# Editing a helical minibinder against poly(A) polymerase

The starting design was an 84-residue minibinder with an acidic N-terminal loop and two helices, modelled against a largely helical surface of poly(A) polymerase from Enterobacterales.

Target sequence, possibly a single domain of the enzyme: MLLRDNIFGSIEEDAQRRDFTINSLYYSVADFTVRDYVGGMKDLKDGVIRLIGNPETRYREDPVRMLRAVRFAAKLGMRISPETAEPIPRLATLLNDIPPARLFEESLKLLQAGYGYETYKLLCEYHLFQPLFPTITRYFTENGDSPMERIIEQVLKNTDTRIHNDMRVNPAFLFAAMFWYPLLETAQKIAQESGLTYHDAFALAMNDVLDEPAVHWQSPNV

Starting binder sequence: EDDDDDDEDDEEAEERFFKFLPSLMKALKKLFKHYDVIMVLIRAIDRSKNPEEREELEAMLAMLAYEILEDEVEEEEEEEEEEE

Backbone model:
């Protein structure tokens, strides 16, 4: 397996800079060997995702690393080591400090690469789905069995199947499916309170639901 | 393979994100024009107790939504021409 070009002089420093041990395997074209500076080969054999360095420190440096741990676990069918996993539910709210555009890019990598269903389940298990999509999770049930939650799961399975069949995936469709129920409930509330038609209330609901993570509503009428 | 070389330019990420949001809202508006049909399928999915039947209904919903989004693009092009 060829993971990277060989740069022997700085490889040890580069290996420590990587996030996960399995991502730090290096191939030397000079002697046709794999070099392992951080224990990635053992973790690969054991099927383990392990963060290099102190997990809590590394997550506080960049909370997106928690999303990457889940992404690689789902992509490779591996488990997250106990030491790497333990801080994640406690630190998940640090994602609230990440710019929405960056979280959008990460959500595409998480949900539209062919393993979105497994990734979604792990995100929920580690409390990471809420900070990614706080508007959606507001409507989740405690038992995890609502029409919205079932539809999200089925749409992710459909998306994974389309990707595995080399079919095009439209990001707007996946996100529309995920936001559908929150938008309908918000529109119904607006229509009841304002007397607007349901169609006009839906247009207003889109602004409320899709802009909620943004701080553009900083001056509410209180 | 894919590793952590995401050296993203925040300005480029913001541009993609802000371009995506209007597209998402437009897609939702177009899907909402077909609310009744979409909700029939969603309610059937919710009532289904057979996982295979539910998966078929989800595939039908996805196919319907894809067709609606394609037709709405054609409709918008016609509306723009009429406004000119």
């Amino acid at each position: 397996m060829l993971l990277r070009d060989n740069i022997f002089g700085s490889i040890e420093e580069d290996a420590q800079r990587r996030d996960f041990t399995i991502n730090s395997l290096y191939y030397s074209v000079a002697d046709f060997t794999v070099r392992d500076y951080v224990g990635g080969m053992k973790d690969l054999k054991d099927g383990v995702i392990r963060l290099i360095g102190n997990p809590e420190t590394r997550y506080r440096e960049d909370p997106v690393r928690m999303l990457r741990a889940v992404r690689f676990a789902a992509k490779l069918g591996m488990r997250i080591s106990p030491e790497t996993a333990e801080p994640i539910p406690r630190l998940a709210t640090l994602l609230n400090d990440i710019p929405p555009a960056r979280l959008f890019e990460e959500s595409l990598k998480l949900l539209q690469a062919g393993y979105g269903y497994e990734t979604y389940k792990l995100l929920c298990e580690y409390h990471l789905f809420q900070p990614l999509f706080p508007t959606i999770t507001r409507y989740f049930t405690e038992n995890g069995d609502s029409p919205m939650e079932r539809i999200i799961e089925q749409v992710l399975k459909n998306t994974d199947t389309r990707i595995h069949n080399d079919m095009r995936v439209n990001p707007a469709f996946l996100f529309a499916a995920m936001f559908w129920y929150p938008l309908l409930e918000t529109a119904q509330k607006i229509a009841q309170e304002s007397g607007l038609t349901y169609h006009d209330a839906f247009a207003l609901a889109m602004n409320d639901v899709l802009d909620e993570p943004a701080v553009h509503w900083q001056s509410p009428n209180v | 393979e894919d590793d952590d070389d995401d050296d993203e330019d925040d300005e480029e990420a913001e541009e993609r994100f802000f371009k995506f949001l209007p597209s998402l809202m437009k897609a939702l508006k177009k899907l909402f024009k077909h609310y009744d049909v979409i909700m029939v399928l969603i309610r059937a999915i919710d009532r289904s107790k057979n996982p295979e039947e539910r998966e078929e209904l989800e595939a039908m919903l996805a196919m319907l939504a894809y067709e609606i989004l394609e037709d709405e693009v054609e409709e918008e092009e016609e509306e723009e021409e009429e406004e000119e």

Helix 1 made most of the interface. Its F17 and F20 lay against target F104, while L24, L28 and F32 followed a hydrophobic stretch that included target F175, W180, F202 and M206. Binder R16 formed a salt bridge with target E105, and helix 2 rested A65 on target F173.

All structures and effects on binding described here were computed, not measured. Each variant was compared with the reference, the best design up to that point.

## 1. S23L

The S23L edit in helix 1 was predicted to be neutral. Serine had no consistent partner, and leucine only grazed target A172, probably burying too little surface to matter. The starting design remained the reference.

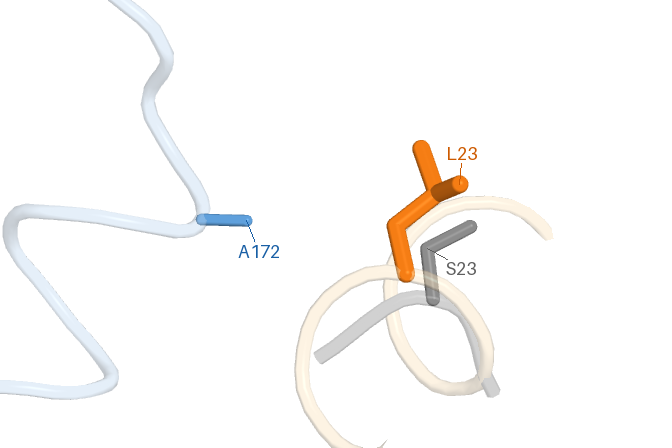
S23L beside target A172, with the old side chain in gray, the new one in orange and the target residue in blue. Only one of the repeated predictions is pictured each time, with dashes for its possible hydrogen bonds; the text follows the consensus of the predictions, so the two can differ.

## 2. F20Y

F20Y was predicted to be deleterious and was dropped. Tyrosine met the same target residues as phenylalanine, F104, P171, A172 and F175, while farther along helix 1, M39 lost contact with target L184. The added hydroxyl may have been poorly accommodated among these nonpolar side chains.

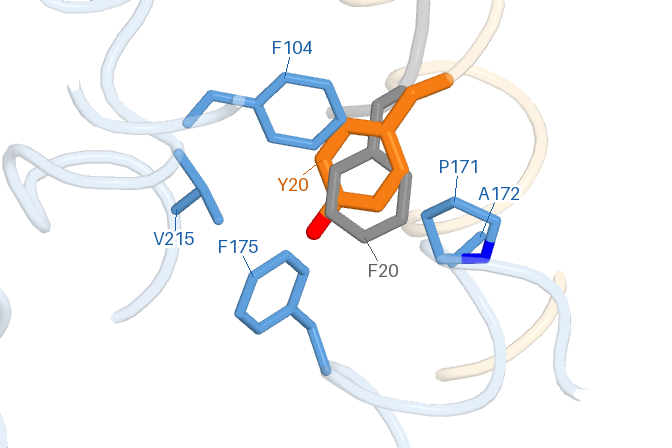
F20Y among target F104, P171, A172, F175 and V215.

## 3. F20V

At the same position, F20V also had a deleterious predicted effect and was not kept. The variant could not be placed reliably on the target, so no new contacts were available to explain the result. Valine's branched side chain is less favorable in helices, which may have contributed.

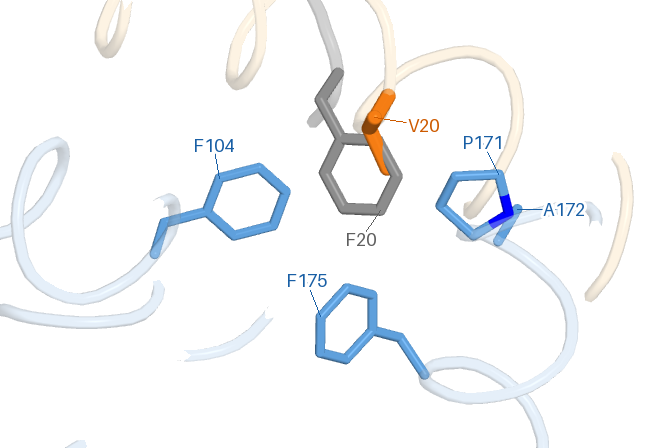
F20V with target F104, P171, A172 and F175.

## 4. F20A and K29L

Together, F20A and K29L were predicted to be beneficial, and this variant became the reference. Alanine kept only target F104 from the ring's former neighbors. Leucine at position 29 retained lysine's contact with target M206 and added F202, a plausible match of nonpolar side chain to nonpolar surface.

The binder also shifted. Its Y66, in helix 2, now lay against target V169 and N170 and hydrogen-bonded to the N170 backbone, while L24 and L28 gave up some packing. The small alanine may have allowed this movement, but neither edit was tested alone, so the credit belonged to the pair.

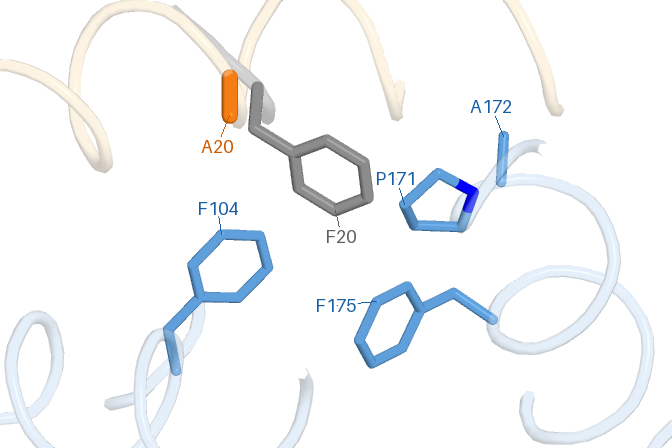
F20A with target F104, P171, A172 and F175.

## 5. E1G and Y66F

The prediction for E1G with Y66F was strongly deleterious, and both were discarded. Glycine removed a salt bridge from the binder's loop to target K75. Phenylalanine, lacking tyrosine's hydroxyl, lost the hydrogen bond to target N170 and, as the binder moved, the packing on V169, N170 and F173, keeping only R162. The hydroxyl may have anchored helix 2, although the loop edit could also have contributed.

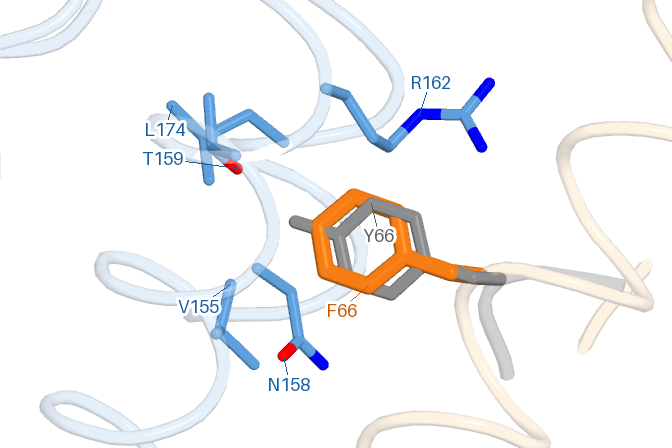
Y66F near target V155, N158, T159, R162 and L174, with the old binder superimposed on the new pose.

## 6. D3T and Y66H

Combining D3T with Y66H was predicted to be deleterious, so the reference stood. Threonine gave up the loop's salt bridge with target R71. Histidine still touched target R162 and F173 but no longer engaged V169 or N170. Its shorter side chain probably could not reach the backbone as tyrosine had, though the effects of the two edits were not separated.

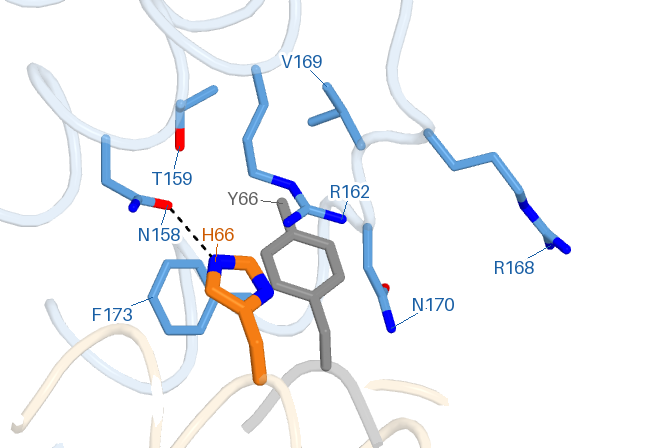
Y66H with nearby target residues, including R162, V169, N170 and F173.

## 7. R16K and E70M

R16K and E70M were jointly predicted to be strongly deleterious and were rejected. In the reference, binder R16 paired with target E105, and binder E70 with target R168. The variant had no dependable placement, leaving the cause uncertain. Lysine keeps arginine's charge with less reach, and methionine is uncharged, so a salt bridge on each helix may have suffered.

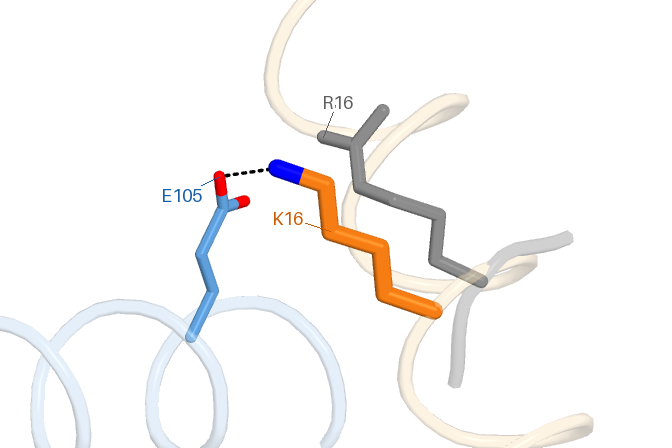
R16K beside target E105.

## 8. E58V

E58V, in helix 2, was predicted to be beneficial and joined F20A and K29L in the reference. Glutamate had rested on target Q154, whereas valine touched both Q154 and N158. These residues are polar but uncharged, and a compact side chain may have fitted against them without the cost of partly burying a charge. Elsewhere, binder F18 gained target W217, binder L28 regained L183, and binder I42 exchanged I151 for Y181, although L69 lost target A172.

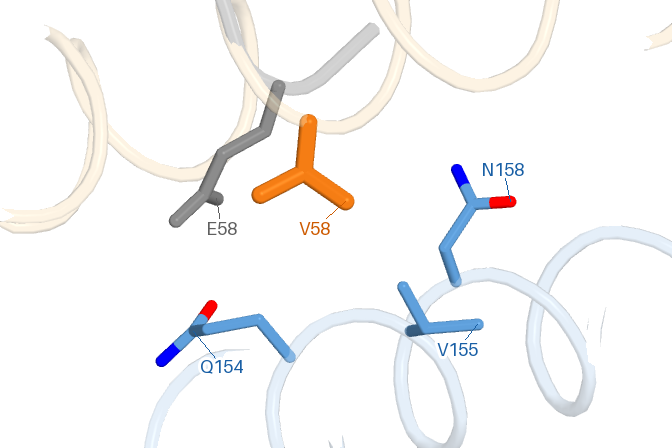
E58V against target Q154, V155 and N158.

## 9. D3K

Reversing a loop charge with D3K was neutral in the prediction, and aspartate was retained. In this reference it merely brushed target N23, R68 and F72, and lysine found no lasting partner. The position appeared to contribute little to the interface.

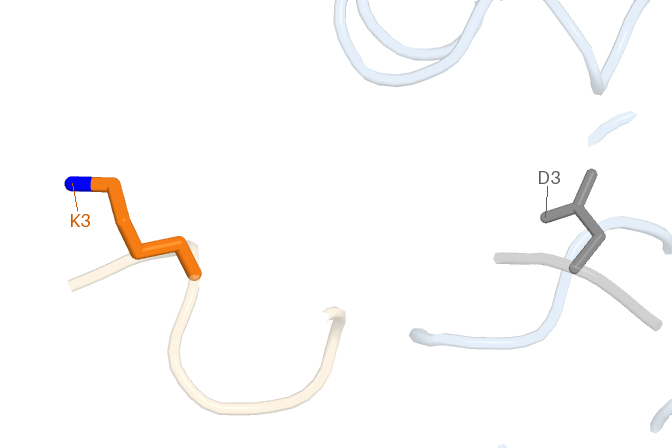
D3K with the old binder superimposed on the new pose and no target residue near enough to draw.

## 10. Y66W

Y66W was predicted to be strongly deleterious and was not adopted. Tryptophan kept target R162 and F173 and reached N158, but lost V169, N170 and the backbone hydrogen bond, and the binder shifted. As a single edit, this gave the clearest evidence for tyrosine at position 66. A larger ring apparently could not replace a well-placed hydroxyl.

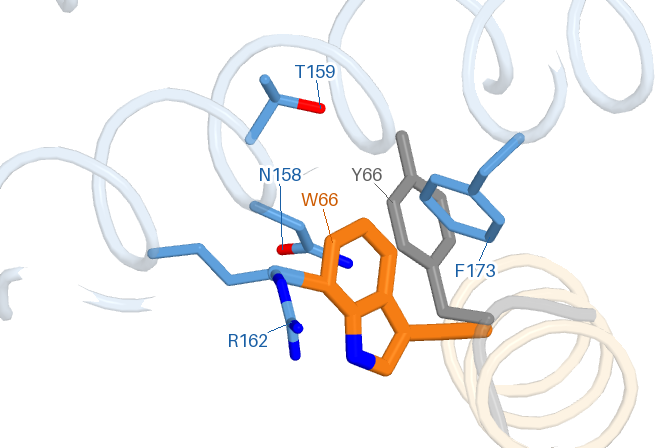
Y66W near target N158, T159, R162 and F173, with the old binder overlaid on the new pose.

## 11. D46F and Y66I

The variant carrying D46F and Y66I was predicted to be deleterious and was set aside. In helix 1, phenylalanine traded aspartate's salt bridge with target R150 for broader packing across P147, R150, I151 and Y181. Isoleucine touched target R168 and F173 but made no hydrogen bond to N170. The new nonpolar contacts seemingly did not repay the lost polar ones, although either edit could have been responsible.

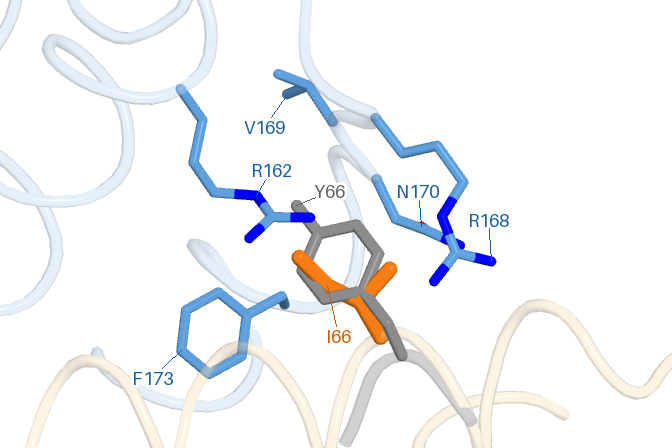
Y66I with target R162, R168, V169, N170 and F173.

## 12. P22K

A beneficial effect was predicted for P22K, which was carried into the reference. Neither residue made a consistent contact with the target, so the contacts did not explain the gain. Position 22 lay within helix 1, however, and proline cannot donate the backbone hydrogen bond that a helix normally uses. Lysine may have steadied the helix that presented most of the interface.

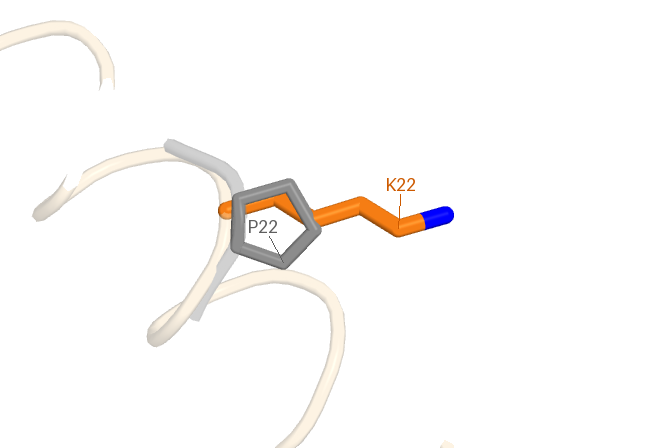
P22K, with no target residue close enough to be shown.

## 13. F17Y

F17Y was predicted to be neutral, leaving the reference unchanged. Both rings lay against target P100, A101 and F104, and binder L69 gained a contact with target F173. This site apparently had room for a hydroxyl but offered it no useful partner.

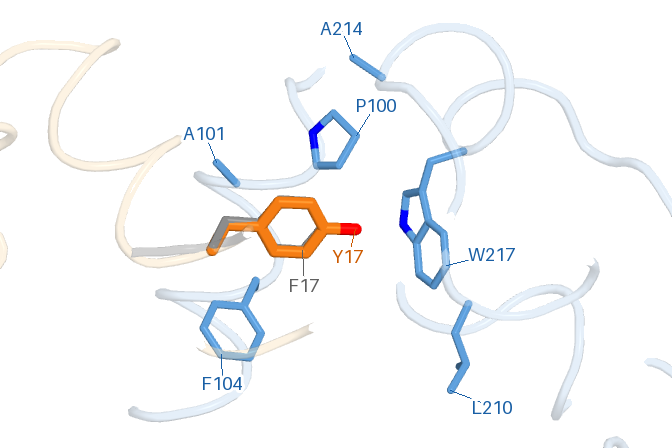
F17Y with target P100, A101, F104, L210, A214 and W217.

## 14. F17Y and M39L

Pairing F17Y with M39L was predicted to be strongly deleterious, and neither was kept. Tyrosine again preserved the contacts at position 17. Methionine had packed against target W180 and Y181, whereas leucine only skimmed W180 and L184, and binder L28 and F32 also lost some packing. Since F17Y alone had been neutral, the result pointed to M39L, at least in this combination. Methionine's flexible, unbranched chain probably fitted the aromatic pair in a way leucine could not.

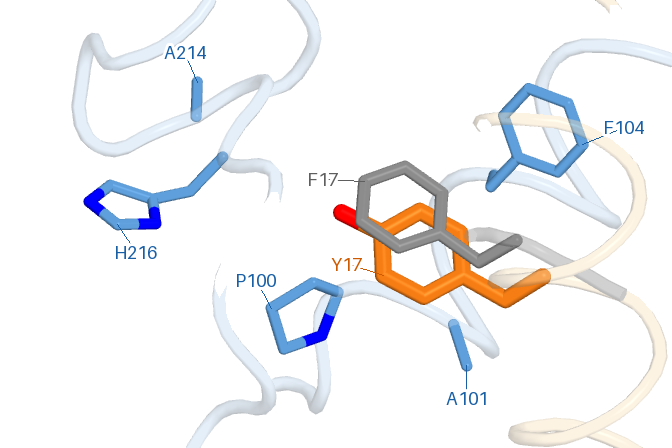
F17Y with target P100, A101, F104, A214 and H216.

## 15. I42F and A62L

For I42F with A62L, the predicted effect was strongly deleterious, and the reference was retained. Phenylalanine in helix 1 added target I151 and W180 to the existing Y181 contact, and leucine in helix 2 added target V155 to F173. However, binder V58 lost target N158, binder Y66 lost target V169, and binder R54 left target Q154 to approach the like-charged R150. The combined bulk may have displaced helix 2, outweighing the local gains.

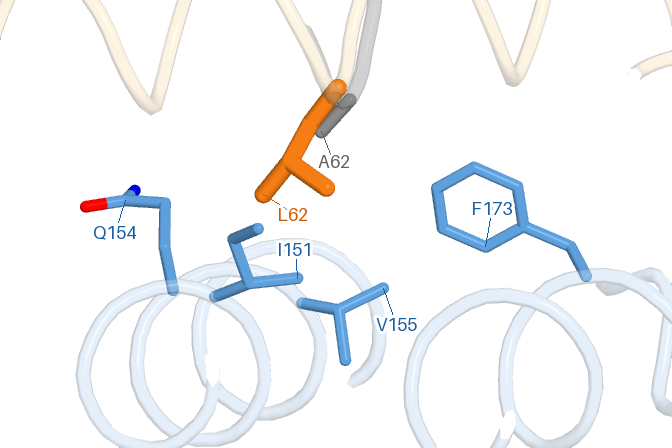
A62L near target I151, Q154, V155 and F173, with the old binder superimposed on the new pose.

## 16. F18Q

The helix 1 edit F18Q was predicted to be neutral and was not carried forward. Phenylalanine had leaned on target W217, and glutamine made no persistent contact, suggesting that this interaction was dispensable.

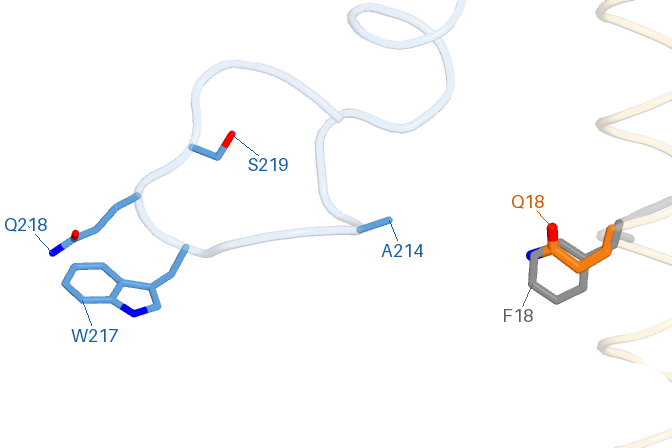
F18Q near target A214, W217, Q218 and S219.

## The final design and what the target favored

The best design carried F20A, P22K, K29L and E58V, which together were predicted to be strongly beneficial relative to the start. Its interface was modelled with confidence.

Final binder sequence: EDDDDDDEDDEEAEERFFKALKSLMKALLKLFKHYDVIMVLIRAIDRSKNPEEREELVAMLAMLAYEILEDEVEEEEEEEEEEE

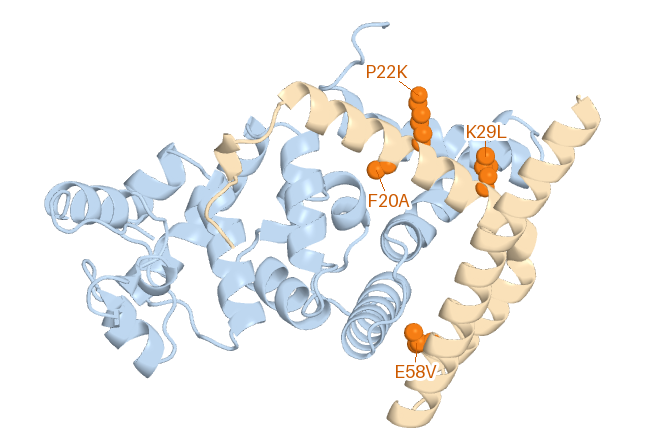
The whole final complex, with the target in pale blue, the binder in pale orange and the side chains that differ from the start as orange spheres.

The predictions favored a nonpolar face on helix 1, with binder L24, L28, F32 and M39 covering the target surface around F175, W180, Y181, F202 and M206. Methionine was preferred to leucine at position 39, and either phenylalanine or tyrosine served at 17. Alanine at 20 and leucine at 29 were favored as a pair, whereas tyrosine or valine at 20 was not. Away from the interface, lysine was preferred to proline at 22.

On helix 2, the predictions favored a compact, uncharged valine at 58 and tyrosine at 66, where it both packed on the target's loop and hydrogen-bonded to the N170 backbone. Every variant replacing that tyrosine fared worse. Paired edits also argued, less directly, for preserving the salt bridges from binder R16, D46 and E70 to target E105, R150 and R168, respectively, and against enlarging positions 42 and 62 together.